Designing a nanobody against a staphylococcal YolD-like protein

The target is a YolD-like family protein from Staphylococcus, possibly a single domain of it.

Target sequence: LDDQLTVLNEKVNWKKFFKEKAIVTYWKQGYYYQHEAYIKTVDTFNQVIISSNEDGNETMEIPMKNIKDIE

Starting nanobody sequence: QVQLQESGGGLEQAGDSLRLSCAASGLTFSTNSFGWFRQAPGKEREFVAYINSKGSFTYYTNSVKGRFTISRDNAKNTVYLQMNSLKPEDTAVYYCARVEWIYSGGDFEPYFYWGQGTQVTVSS

Computed backbone of the complex, before any changes:
């Protein structure tokens, strides 16, 4: 479990550092969804990632606890 | 003091395979993360591959996915880069790096501690 959290954080860090589009698989209201986006910010205090489209004008917050995987 | 020594570079034909080695000393190998980078003439150093301390996560630049494999051997304190299906555009000096993630300013930033480099040349 702790190893999975560490790996997820490393994926986030690399995707952010290289500014690469990611596919985020996350849990919401009984289903898993996939969200293609850039990871703009990691809010470590609130434990969320803030993702955006390429232009940065559409954003979405995803709680890290709800993230199953990042590609 | 930390020392990284790359070896295994050489002159290859397109389609060949080559394995690079990075011997690490002056650190506790099993708790450190490493990467391979490369620098072609006239270009900036670019990321190639990463492996975390446990070997449970690897990450590759898109141009090498499926062709290159990073691995580690804790008993030999060595990181490897297996390069298959080599292309002329893989020609570069390849650098091993220790990768340390440091929390600063509300974010994690990677810091790289570089080896000396080994030349890989791929002719068509």

The site has a helical part, running from Asp3 to Phe18, and a neighboring strand and loop, from Lys40 to Phe45. The nanobody meets it mainly through its CDR2 and CDR3 loops. Residues are numbered sequentially along each chain, without an antibody numbering scheme.

All structures and binding outcomes here come from computation, not measurement. Each candidate carries one or two swaps in the nanobody and is compared with the reference, the best design up to that point.

1. What happens when Tyr50, in CDR2, goes to Trp? Prediction: The swap is predicted to impair binding. Tyr50 hydrogen bonds to the target's Glu10 and lies against Glu10 and Trp14. The candidate has no reliably placed complex, so crowding by the larger ring is only a possible explanation.

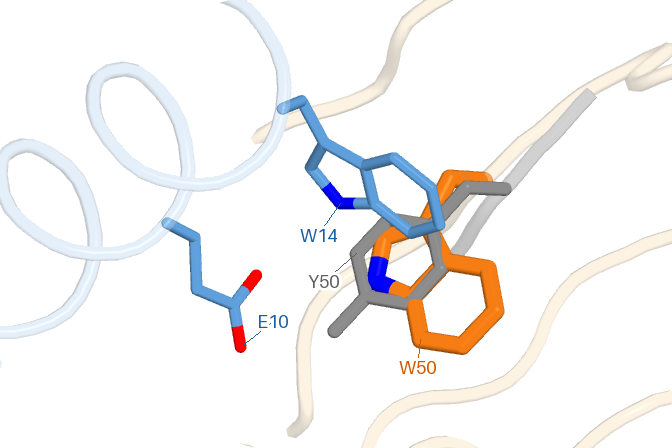
Tyr50 to Trp beside target Glu10 and Trp14, with the old side chain gray, the new one orange and target residues blue. Throughout, dashed lines are the polar contacts of just the one model drawn; the text counts only contacts that most of the models share.

2. How does Phe57 to Tyr in CDR2 fare together with Trp101 to Phe in CDR3? Prediction: Predicted binding is essentially unchanged. Both positions stay aromatic and keep their target partners: Val7, Glu10 and Lys11 for position 57, and Asn13 and Trp14 for position 101. Nanobody Lys54 loses its salt bridge to target Asp3. The swaps could each be neutral or could offset one another, and neither is kept.

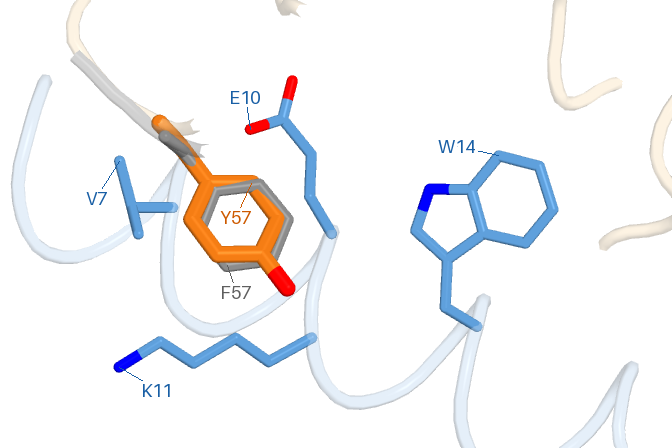
Phe57 to Tyr, with target Val7, Glu10, Lys11 and Trp14.

3. What does Pro110 to Leu do in CDR3? Prediction: The candidate scores below the reference. Proline rests on the target's Phe17, and leucine reaches Trp14 as well. Nanobody Phe108 gains contacts, but Val99 and Phe112 both lose Trp14. Leucine may displace these neighbors, or the loop may need proline's rigidity.

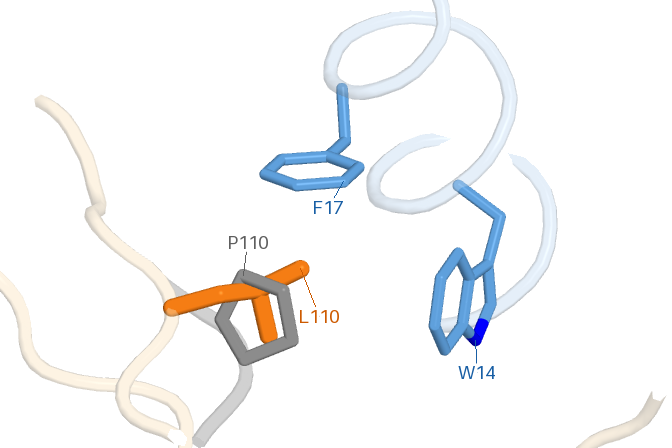
Pro110 to Leu, with target Trp14 and Phe17.

4. What follows from Asn52 to Asp in CDR2? Prediction: This swap is predicted to weaken binding. Asn52 hydrogen bonds to the target's Glu10. No dependable pose emerges with aspartate, but replacing a hydrogen bond donor with a negative charge beside a glutamate probably causes repulsion.

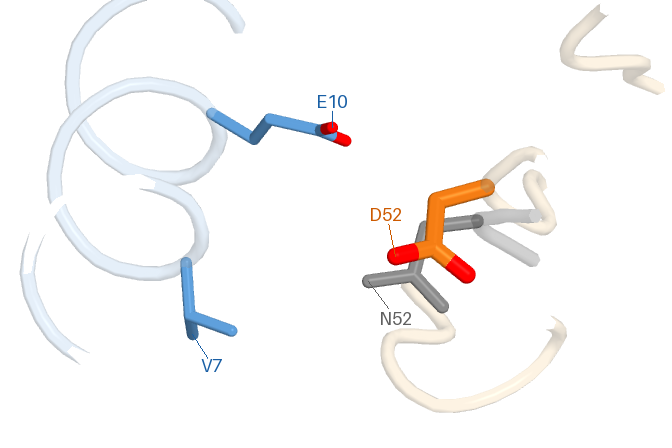
Asn52 to Asp, with target Val7 and Glu10.

5. How does the design respond to Phe108 to Met in CDR3? Prediction: It scores level with the reference. Both hydrophobic side chains only graze the target's Asn13, so there seems little to gain or lose between them.

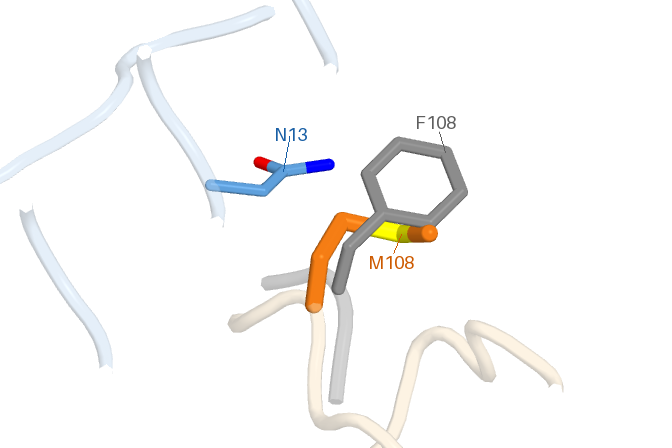
Phe108 to Met, with target Asn13.

6. What is the effect of Phe112 to Glu in CDR3? Prediction: Predicted binding is reduced. Phe112 sits against the target's Trp14 and Phe17, whereas glutamate makes no lasting contact. Nanobody Phe57 and Trp101 pick up contacts with those rings, but Val99 loses Trp14 and Tyr103 loses its hydrogen bond to target Thr44. A charged group is probably a poor match for this aromatic patch.

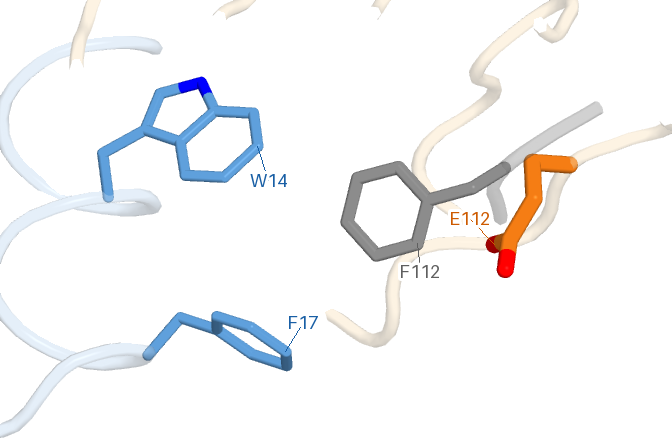
Phe112 to Glu, with target Trp14 and Phe17.

7. What comes of pairing Phe57 to Ser with Tyr59 to Thr in CDR2? Prediction: The pair is predicted to diminish binding sharply. Phe57 covers target Val7, Glu10 and Lys11, while Tyr59 covers Trp14, Lys15 and Phe18 and hydrogen bonds to Glu20. The candidate's pose is uncertain. Two small polar residues probably leave too much helix uncovered, though neither can be blamed individually.

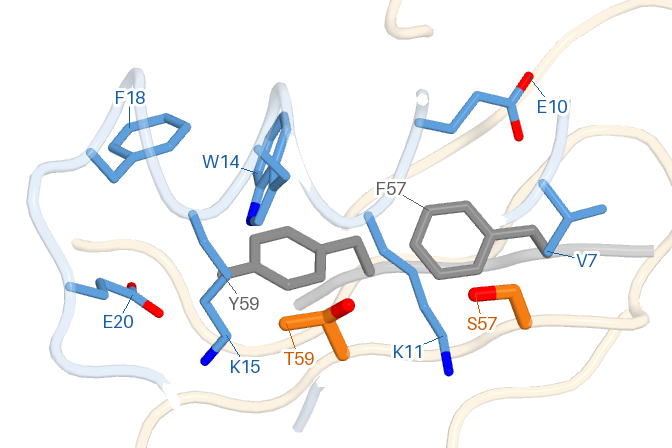
Phe57 to Ser and Tyr59 to Thr, with target residues including Val7, Lys11, Trp14 and Phe18.

8. Where does Tyr50 to Asn leave the design? Prediction: Predicted binding stays about the same. Asparagine still touches the target's Trp14 but gives up Glu10, while nanobody Phe108 gains contact with target Asn13 and Thr44. The tyrosine's hydrogen bond appears dispensable, and position 50 seems to accept a smaller residue more readily than a larger one. Tyr50 stays.

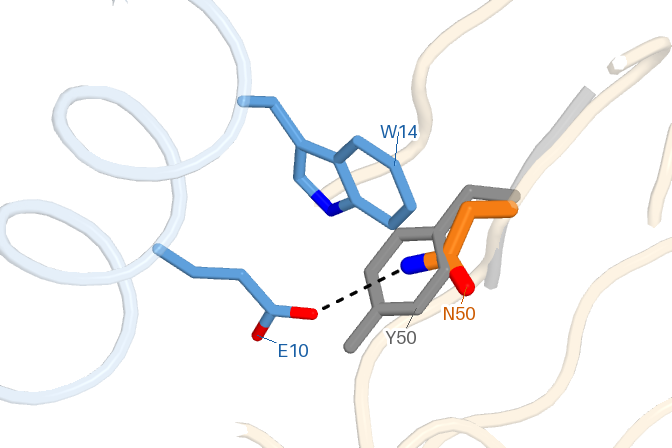
Tyr50 to Asn, with target Glu10 and Trp14.

9. How do Phe57 to Tyr and Tyr59 to Ile perform together? Prediction: They are predicted to improve binding. Tyr57 keeps target Val7, Glu10 and Lys11. Ile59 retains only Trp14, giving up Lys15, Phe18 and the hydrogen bond to Glu20. The contacts do not explain the gain, and this comparison cannot divide the credit. Both swaps enter the reference.

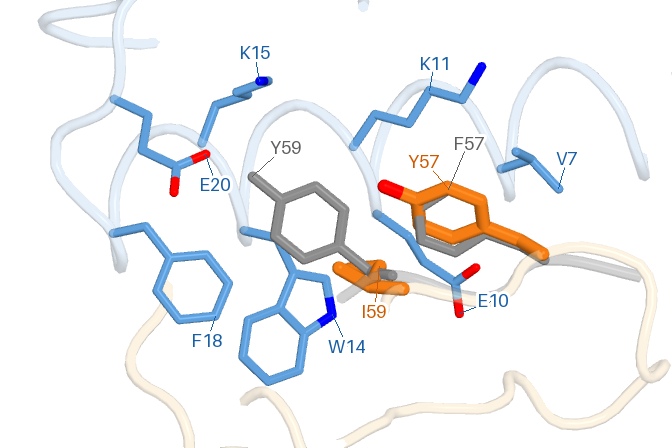
Phe57 to Tyr and Tyr59 to Ile, with target residues including Val7, Lys11, Trp14 and Glu20.

10. What does Ser56 to Pro do in CDR2? Prediction: The candidate scores far below the reference. Ser56 hydrogen bonds to the target's Asp3, and the proline version cannot be placed with confidence. Proline offers no hydrogen bond donor and restricts the backbone, so it may distort the CDR2 turn.

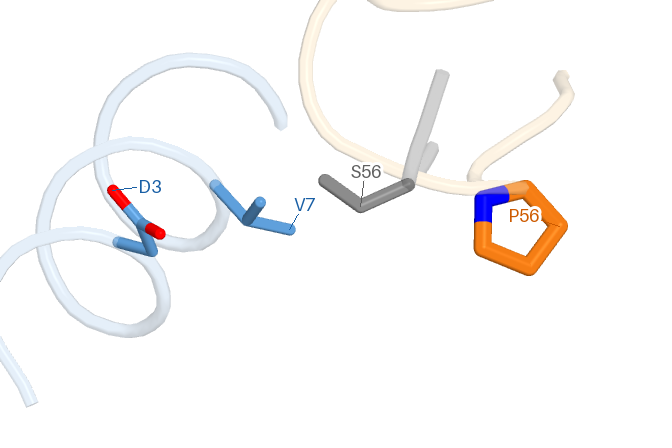
Ser56 to Pro, with target Asp3 and Val7.

11. What happens with Tyr57 to Phe, leaving Ile59 in place? Prediction: The reversal is predicted to weaken binding. The ring still meets target Val7, Glu10 and Lys11, but nanobody Lys54 loses its packing against target Asp3, and Ser56 loses its hydrogen bond there. This isolates a benefit from Tyr57 when Ile59 is present, perhaps through how it seats the loop.

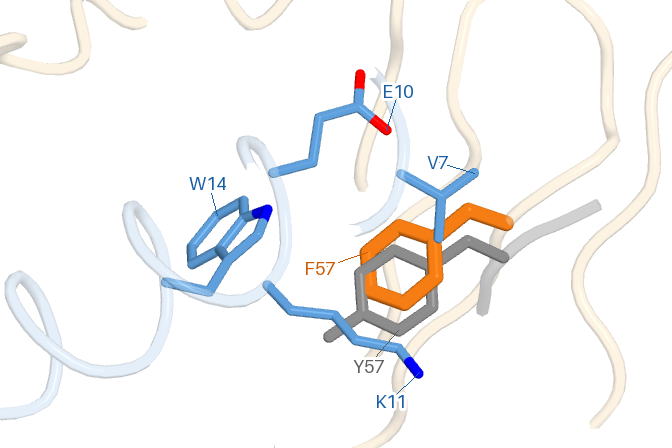
Tyr57 to Phe, with target Val7, Glu10, Lys11 and Trp14.

12. How does Ser56 to Ile fare? Prediction: This swap is predicted to boost binding. Serine's hydrogen bond to the target's Asp3 gives way to packing against both Asp3 and Val7. Covering the nonpolar valine seems worth more than that bond, which suggests that proline's difficulty lies in its backbone. Ile56 is carried forward.

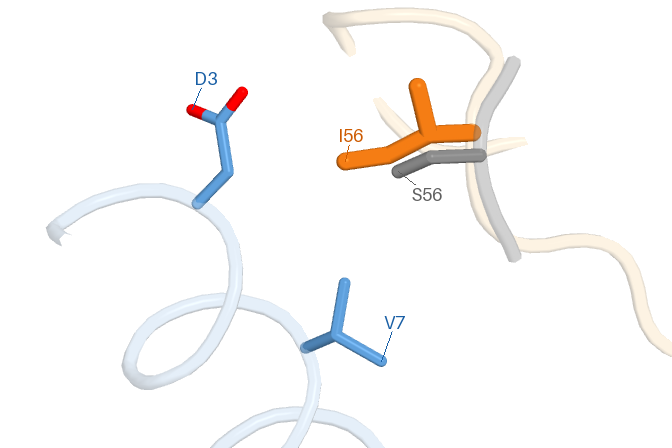
Ser56 to Ile, with target Asp3 and Val7.

13. What is the effect of Thr31 to Asp in CDR1? Prediction: Predicted binding is effectively unchanged. Neither residue makes sustained contact with the target, which probably explains why the added charge matters little. Nanobody Lys54 loses its packing against target Asp3 without evident cost. Thr31 remains.

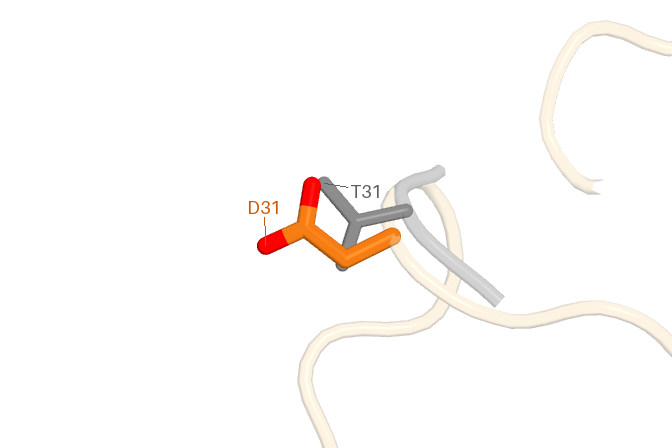
Thr31 to Asp, with no target residue near enough to be drawn.

14. What follows from Phe108 to Gln in CDR3? Prediction: The swap is predicted to strengthen binding. In the reference, Phe108 lies against the target's Thr44. Gln108 instead rests on Val42 and forms a backbone-to-backbone hydrogen bond with it. Nanobody Tyr103 gains a hydrogen bond to target Asp43 and packs against Asp43 and Phe45, although Trp101 loses target Phe17. Glutamine probably helps by letting CDR3 settle along the strand, and it joins the reference.

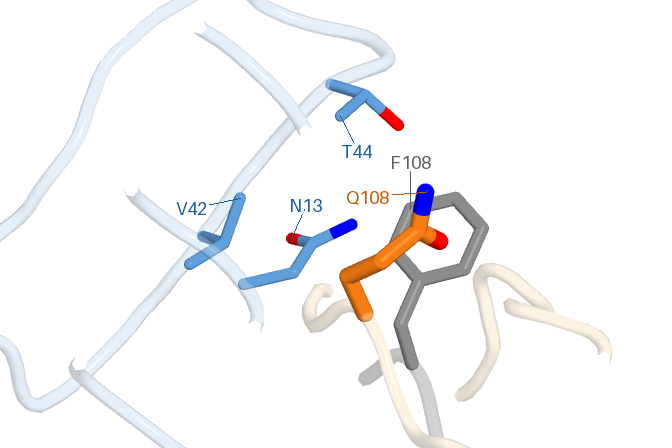
Phe108 to Gln, with target Asn13, Val42 and Thr44.

15. How does the design respond to Tyr103 to Arg in CDR3? Prediction: Predicted binding is reduced. Arginine forms no salt bridge with the target's Asp43. It leaves Asp43 and Phe45 and hydrogen bonds to Thr44, while nanobody Gln108 trades target Val42 for a hydrogen bond to Asn13. Tyrosine's ring and hydroxyl appear to support the whole arrangement at the strand.

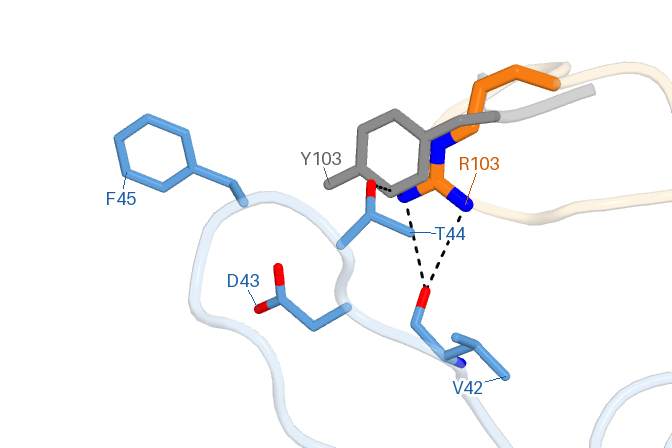
Tyr103 to Arg, with target Val42, Asp43, Thr44 and Phe45.

16. What comes of Phe112 to Tyr? Prediction: The swap is predicted to impair binding. Tyrosine loses the target's Trp14 and only brushes Phe17, and nanobody Val99 also loses Trp14. New contacts from Asp107 to target Lys16 and from Gln108 to target Thr44 do not compensate. Together with the glutamate result, this suggests that the patch disfavors polar groups at position 112, even a hydroxyl.

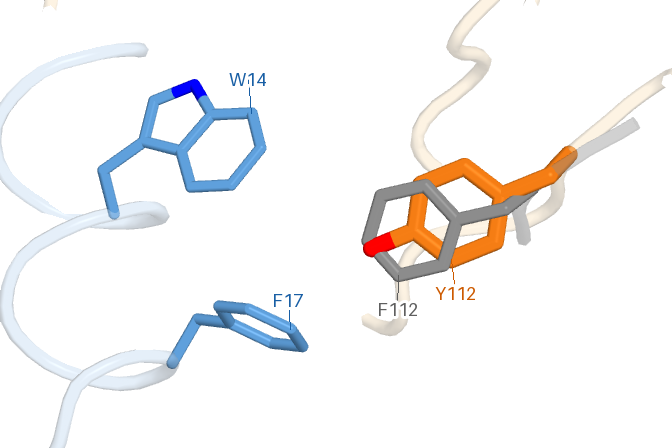
Phe112 to Tyr, with target Trp14 and Phe17.

17. What does Tyr50 to Trp do in the current reference? Prediction: It is predicted to diminish binding greatly. Trp50 touches the target's Trp14 but not Glu10. Nanobody Asn52 loses its hydrogen bond to Glu10, Phe47 loses Trp14, and Lys54 loses its salt bridge to Asp3. Nanobody Ser33 and Gln108 make new hydrogen bonds, but the bulky ring seems to push CDR2 out of position.

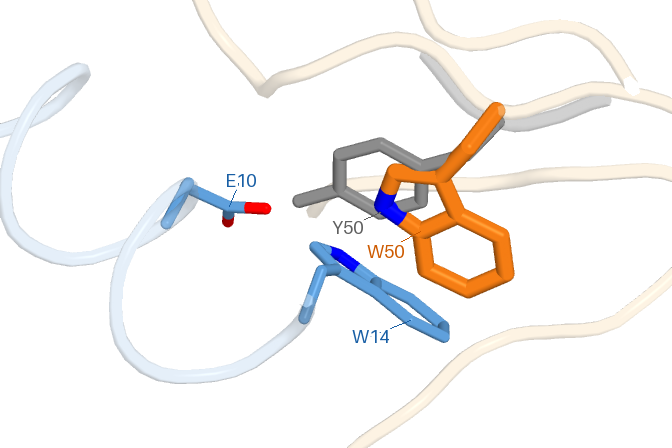
Tyr50 to Trp, with target Glu10 and Trp14.

18. Where does Gln108 to Arg leave the design? Prediction: It scores below the reference. Arg108 forms a hydrogen bond with the target's Lys16 that involves the backbone, but both contacts with Val42 disappear. Nanobody Tyr103 also lets go of target Asp43 and Phe45. The longer, charged side chain probably shifts CDR3 away from the strand.

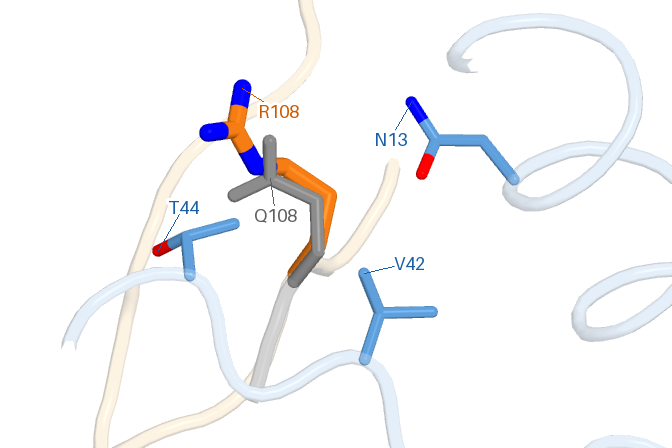
Gln108 to Arg, with target Asn13, Val42 and Thr44.

The best design overall is candidate 14, which carries Ser56 to Ile, Phe57 to Tyr, Tyr59 to Ile and Phe108 to Gln. Its predicted binding is far better than that of the starting nanobody, and its modelled interface is moderately confident.

Final sequence: QVQLQESGGGLEQAGDSLRLSCAASGLTFSTNSFGWFRQAPGKEREFVAYINSKGIYTIYTNSVKGRFTISRDNAKNTVYLQMNSLKPEDTAVYYCARVEWIYSGGDQEPYFYWGQGTQVTVSS

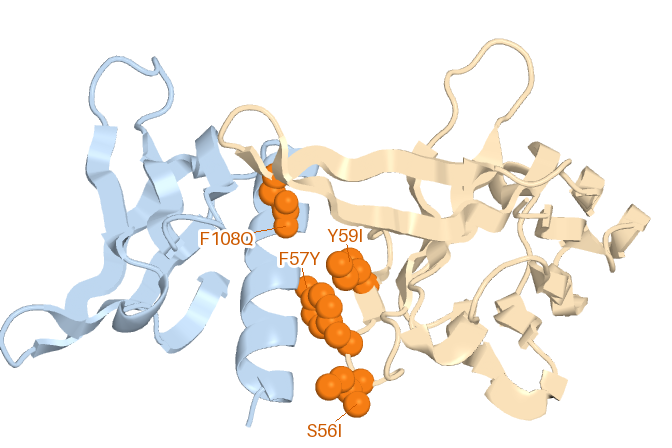
The final complex, with the target pale blue, the nanobody pale orange and the side chains that differ from the start as orange spheres.

For this target, the predictions favor nonpolar cover over Trp14, Phe17 and Phe18. The nanobody supplies it with framework Phe47, Tyr50 and Ile59 in CDR2, and Val99, Trp101, Pro110 and Phe112 in CDR3. Toward target Asp3, Val7 and Glu10, they favor branched, hydrophobic Ile56, aromatic Tyr57 alongside Ile59, and the neutral hydrogen bond donor Asn52. Nanobody Lys54 pairs with target Asp3, and Asp107 and Glu109 pair with target Lys16, though none of these charges is tested directly.

At the strand and loop, the predictions favor uncharged, polar Gln108 against target Val42, with Tyr103 bonding to target Asp43 and resting on Phe45. In the nanobody, they argue against tryptophan at 50, a negative charge at 52, proline at 56, small polar residues at both 57 and 59, arginine at 103 or 108, leucine at 110 and polar groups at 112.